Researcher: The target is the Doc toxin, or death on curing protein, from Gemmataceae. Its site combines helical surfaces with neighbouring strands, and the binder is a nanobody, numbered sequentially rather than by an antibody scheme.

Target sequence: MMSLPVILRSAADADIQAAYDEFEQAQAGLGNRFVARVREMLERIEAMPDMYGKVWQDVRAARLRKFRQVVYYVVFADRVEVLAVLHGSQDASVWQSRA

Starting nanobody: EVQLVESGGGVVQPGGSLRLSCAASGFTFSKYSMSWVRQAPGKGPEWVSSITGFLGLTYYADSVKGRFTISRDNSKNTLYLQMNSLRPEDTALYYCAREKLGYRGYYDKSSQGTLVTVSS

How do they meet?

Modeller: All structures and effects on binding here are computed, not measured. The nanobody's CDR2 loop hydrogen bonds to target D13 through the backbone of G53, F54 and L55, with the latter two side chains resting against the target's helices. Binder Y59 lies along the target strand at I7 and L8, while CDR3 reaches target S10.

Researcher: What does L55→I do in the binder's CDR2?

Modeller: It is predicted to destabilize the complex. Isoleucine keeps the backbone hydrogen bonds to target D13 and R39 and still touches I16, but trades contact with L8 for V38 and R39. Binder Y103 also gains a hydrogen bond to target R9. Since leucine and isoleucine are similarly hydrophobic, the position of the branch probably matters. The starting design remains the baseline.

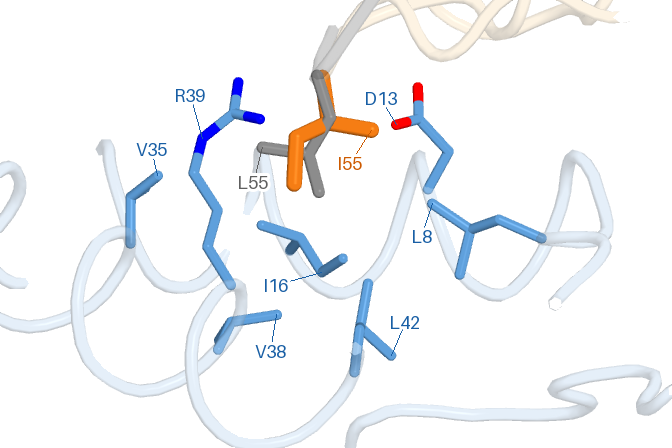
L55→I near target L8, I16, V38 and R39, with the old side chain gray, the new one orange and target residues blue. These views use one predicted model apiece and draw its polar contacts as dashes; the discussion ignores those that don't recur across predictions.

Researcher: And Y103→F + R104→P in CDR3?

Modeller: This mutant is predicted to be about neutral, so neither mutation is kept. Y103 only grazes target S10, whereas F103 leans on target R9. Proline removes a positive charge near target R79 but finds no lasting contact, and binder T52 loses target L8. These changes may offset one another.

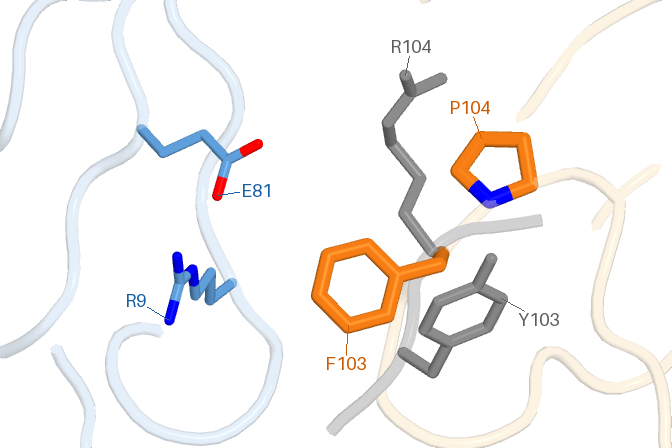
Y103→F + R104→P beside target R9 and E81, with the old binder superimposed on the new pose.

Researcher: What about K100→G, in the same loop?

Modeller: That is a predicted gain, and it enters the baseline. The backbone hydrogen bond from position 100 to target S10 disappears, but binder S33 gains one, and both S33 and E99 settle against that serine. Removing the long lysine may let its neighbours approach more closely.

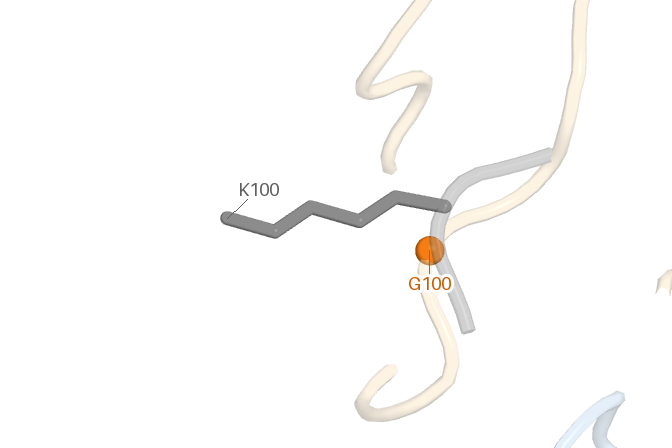
K100→G, with no target residue near enough to draw.

Researcher: How does F54→Q fare in CDR2?

Modeller: It is expected to hurt badly. Phenylalanine lies against target I16, Q17, Y20 and V35, a largely hydrophobic patch that a polar amide would probably cover poorly. The mutant has no reliable predicted placement, so its contacts are unknown.

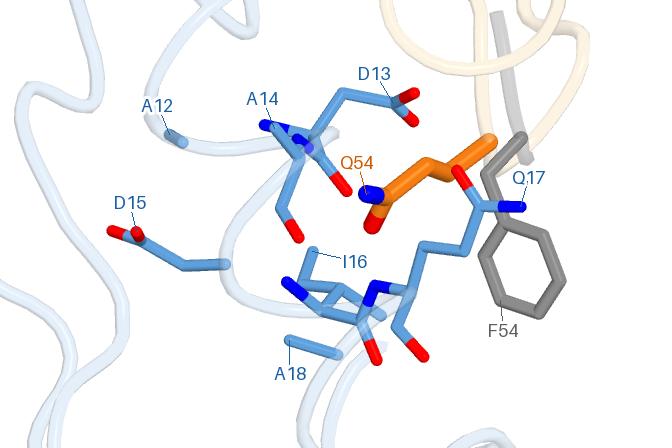
F54→Q superimposed on the earlier pose, near target D13, I16 and Q17.

Researcher: And F54→D?

Modeller: A large predicted loss, again without a dependable pose. Aspartate removes the ring and would bring a negative charge near both the hydrophobic patch and target D13, which plausibly adds to the cost.

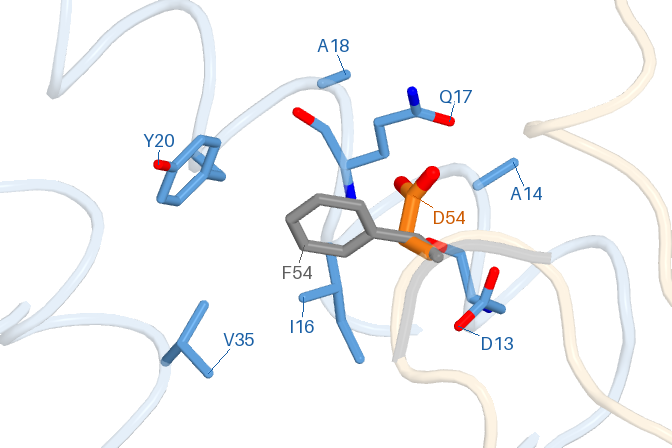
F54→D overlaid on the earlier pose, with target D13, I16, Y20 and V35.

Researcher: What happens next door with G53→Y?

Modeller: It is predicted to destabilize the complex strongly. Tyrosine keeps the backbone bond to target D13, touches D13 and A14, and hydrogen bonds to Q17. However, binder T52 loses target D13, and binder S33 exchanges its packing and backbone bond at target S10 for a different hydrogen bond. Despite the added contacts, the loop may need glycine's small size or flexibility.

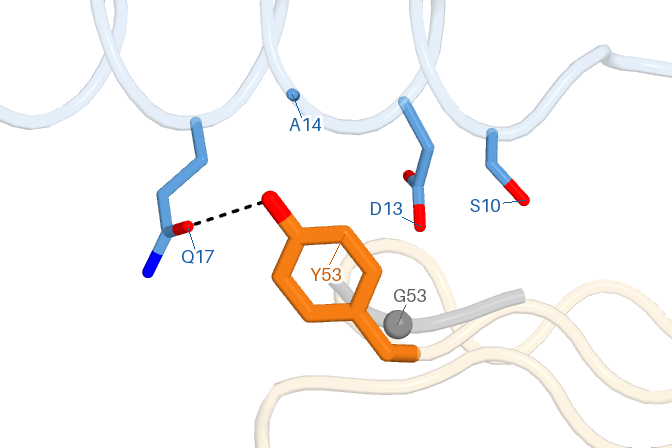
G53→Y among target S10, D13, A14 and Q17.

Researcher: Take F29→L + L101→G, in CDR1 and CDR3.

Modeller: Together they are expected to hurt greatly. Glycine gives up leucine's contacts with target S10 and A11, and binder S33 and E99 no longer rest against S10. Neither residue at position 29 engages the target steadily, though phenylalanine there may support the nanobody's own loop. Either mutation could be responsible.

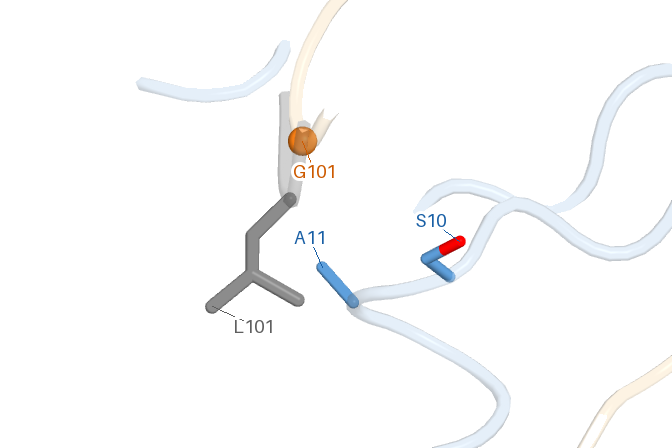
L101→G beside target S10 and A11.

Researcher: What does G102→N do in CDR3?

Modeller: Essentially no change is predicted, and the baseline keeps glycine. Neither residue holds a contact with the target in this setting, so the added amide appears to have no partner.

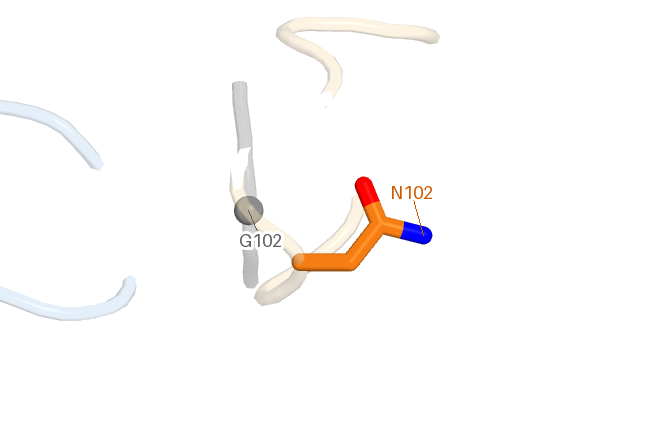
G102→N, with no target residue within drawing range.

Researcher: And T52→N in CDR2?

Modeller: This mutation is predicted to stabilize the complex. In the baseline, threonine touches only target D13. Asparagine keeps that contact, adds L8 and hydrogen bonds to the L8 backbone. Its amide seems to have the reach to satisfy a backbone group on the target strand. N52 joins G100 in the baseline.

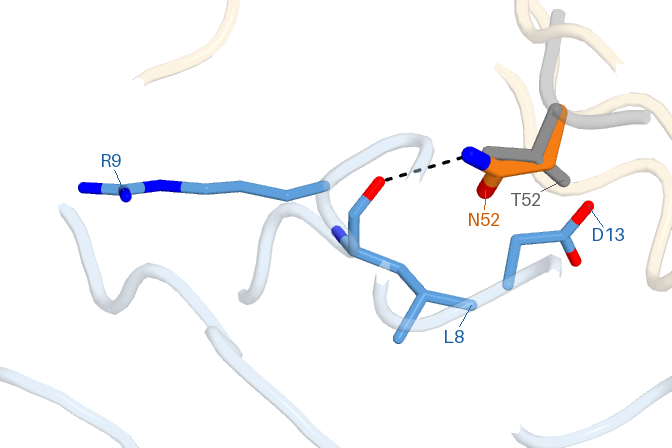
T52→N with target L8, R9 and D13.

Researcher: How about F54→L?

Modeller: The predicted loss is large, and the mutant cannot be placed with confidence. Leucine is hydrophobic too, so that property alone seems insufficient. The patch formed by target I16, Q17, Y20 and V35 probably suits the broad, flat ring.

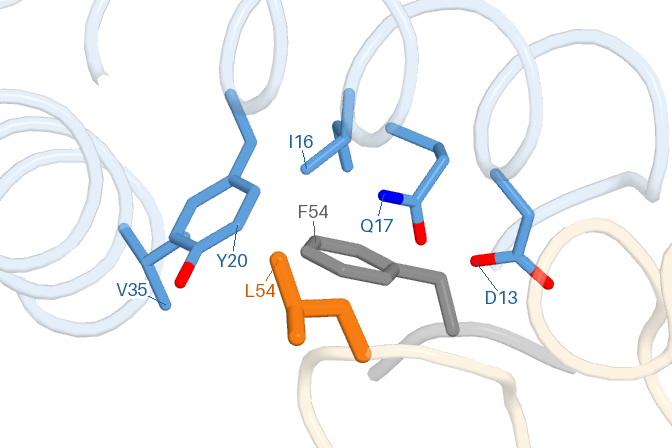
F54→L near target D13, I16, Q17, Y20 and V35.

Researcher: What comes of L101→A + R104→F in CDR3?

Modeller: The pair is expected to help, and both are carried forward. Alanine gives up leucine's contact with target S10. Arginine, which in the baseline sits near the like charge of target R9, gives way to a ring lying against target I7 and E81. Replacing repulsion with packing is a plausible explanation, though neither mutation is assessed alone.

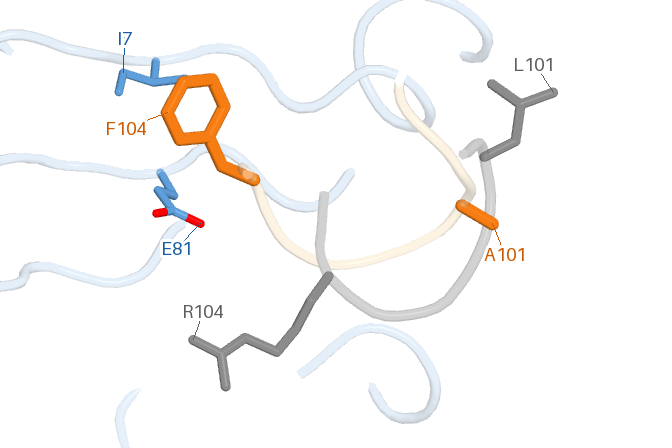
L101→A + R104→F with target I7 and E81, the old binder overlaid on the new pose.

Researcher: And L55→W + E99→Q, spanning CDR2 and CDR3?

Modeller: They are predicted to destabilize the complex severely. Tryptophan keeps target L8 and I16 and spreads across V35, V38, R39 and L42, but loses the backbone bond to R39. Binder Q99 contacts target S10 more closely than glutamate does. The bulky ring may displace the loop, although the loss of charge at 99 could also contribute.

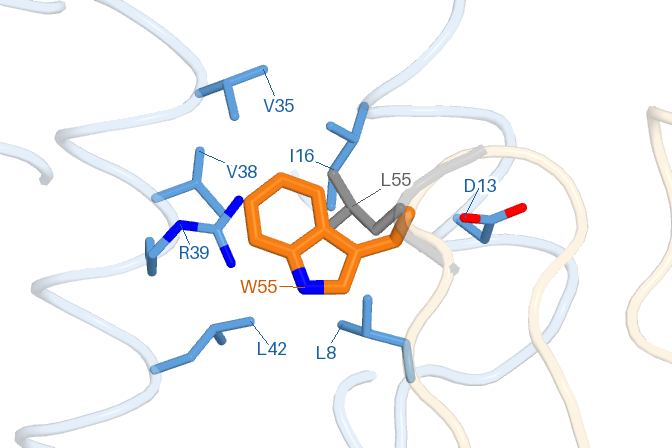
L55→W amid target L8, I16, V35, V38, R39 and L42.

Researcher: What about N52→R + L55→Q, both in CDR2?

Modeller: That is a heavy predicted loss, with no trustworthy pose. It replaces the asparagine that bonds to the target L8 backbone and the leucine that covers target L8 and I16. Arginine may be too long and glutamine too polar, but their effects cannot be separated.

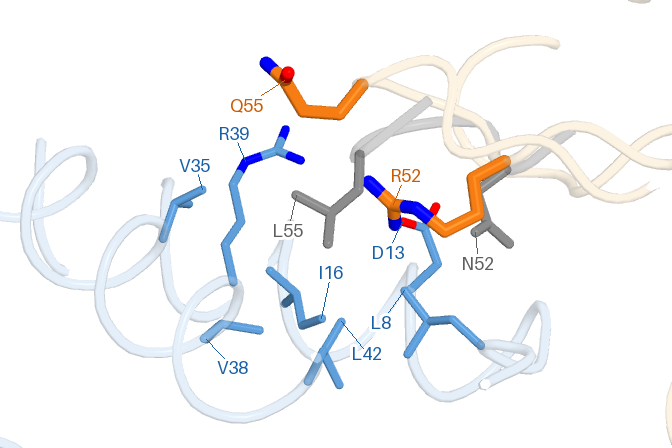
N52→R + L55→Q placed on the earlier pose, near target L8, D13, I16 and R39.

Researcher: How does S30→M + F104→H do, in CDR1 and CDR3?

Modeller: It is expected to hurt a great deal, and the binder shifts. Position 30 moves from brushing target Q17 to brushing Y20 and N32. Position 104 leaves target I7 and E81 for R9 and S10, hydrogen bonding to the latter. Binder K31 gains contacts, including a salt bridge to target D21, but binder S33 and N52 lose their bonds to target S10 and L8. The new polar contacts apparently cannot replace the earlier arrangement.

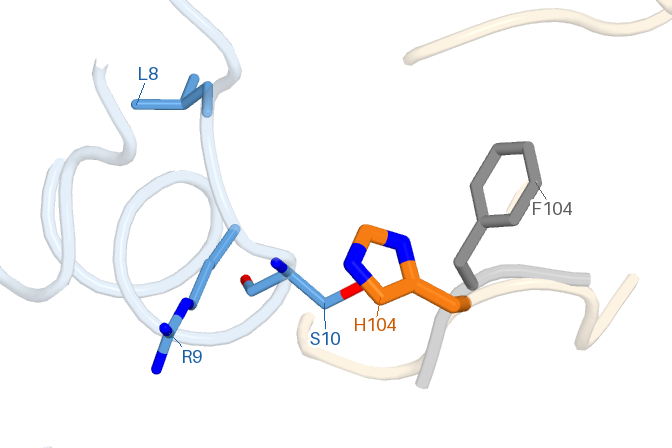
F104→H by target L8, R9 and S10, with the old binder superimposed on the new pose.

Researcher: And Y59→G, on the strand leaving CDR2?

Modeller: A predicted loss. Tyrosine rests on target I7 and hydrogen bonds to the L8 backbone, and glycine does neither. Binder L55 and L57 pick up contacts with target R39 and V6, respectively, but seemingly too little to compensate.

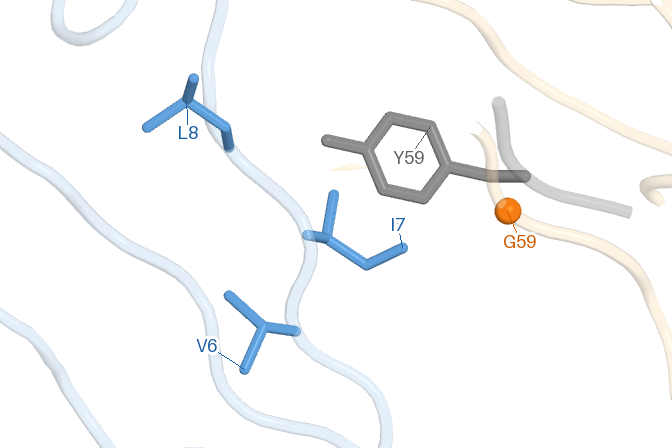
Y59→G alongside target V6, I7 and L8.

Researcher: What follows from G100→L + F104→S in CDR3?

Modeller: This mutant is predicted to destabilize the complex sharply. Leucine, like glycine, only skims target S10. Serine loses the ring's packing against target I7 and E81, scarcely reaching I7 and R9, and binder S33 loses its backbone bond to target S10. Added bulk at 100 and lost surface at 104 could both matter.

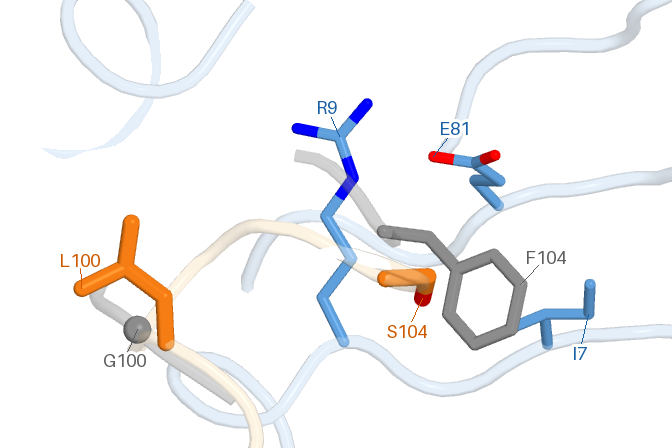
G100→L + F104→S with target I7, R9 and E81.

Researcher: Back in CDR2, what about F54→S?

Modeller: It is expected to hurt severely, and no reliable pose emerges. Small, polar serine presumably cannot cover target I16, Y20 and V35 as the ring does.

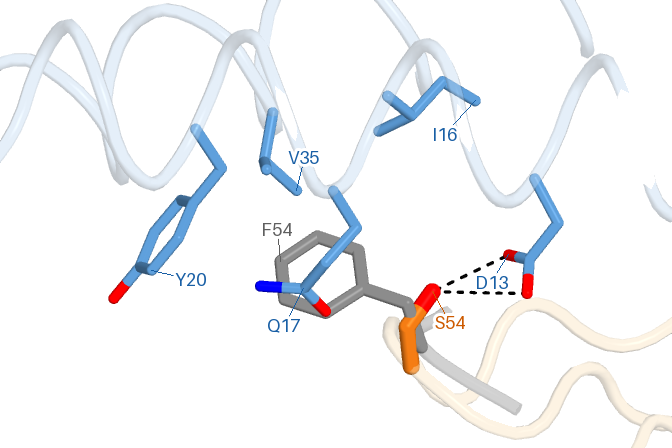
F54→S near target D13, I16, Q17, Y20 and V35.

Researcher: And L55→H?

Modeller: A large predicted loss, with the binder's placement uncertain. Histidine's rigid, polar ring is probably a poor substitute for leucine against hydrophobic target L8 and I16.

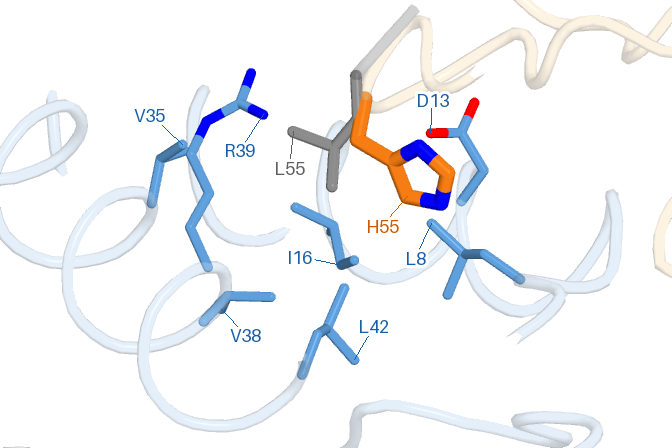
L55→H overlaid on the earlier pose, among target L8, D13, I16 and R39.

Researcher: Which design comes out best overall?

Modeller: The one carrying T52→N + K100→G + L101→A + R104→F, a large predicted gain over the start, with a confidently modelled interface.

Final nanobody: EVQLVESGGGVVQPGGSLRLSCAASGFTFSKYSMSWVRQAPGKGPEWVSSINGFLGLTYYADSVKGRFTISRDNSKNTLYLQMNSLRPEDTALYYCAREGAGYFGYYDKSSQGTLVTVSS

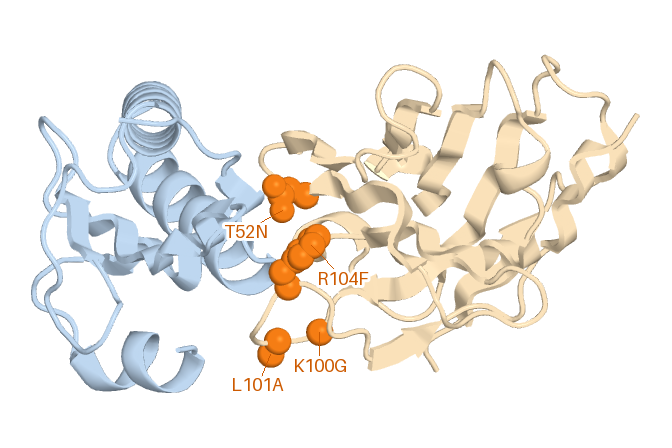
The whole final complex, with the target pale blue, the binder pale orange and side chains that differ from the start as orange spheres.

Researcher: So what does this target want from a binder?

Modeller: The predictions favor a CDR2 whose backbone bonds to target D13, with glycine at 53, phenylalanine at 54 against target I16, Q17, Y20 and V35, and leucine at 55 against target L8 and I16. Binder N52 and Y59 combine packing with hydrogen bonds to the target L8 backbone. In CDR3, they favor glycine at 100, which may let binder S33 engage target S10, and alanine at 101 paired with phenylalanine at 104, whose ring meets target I7 and E81.

They argue against smaller or polar residues at binder position 54, altered shape or polarity at 55, bulk at 53 and removing the tyrosine at 59. Extra contacts alone are a poor guide, since several mutants add them while disturbing existing hydrogen bonds and are expected to hurt.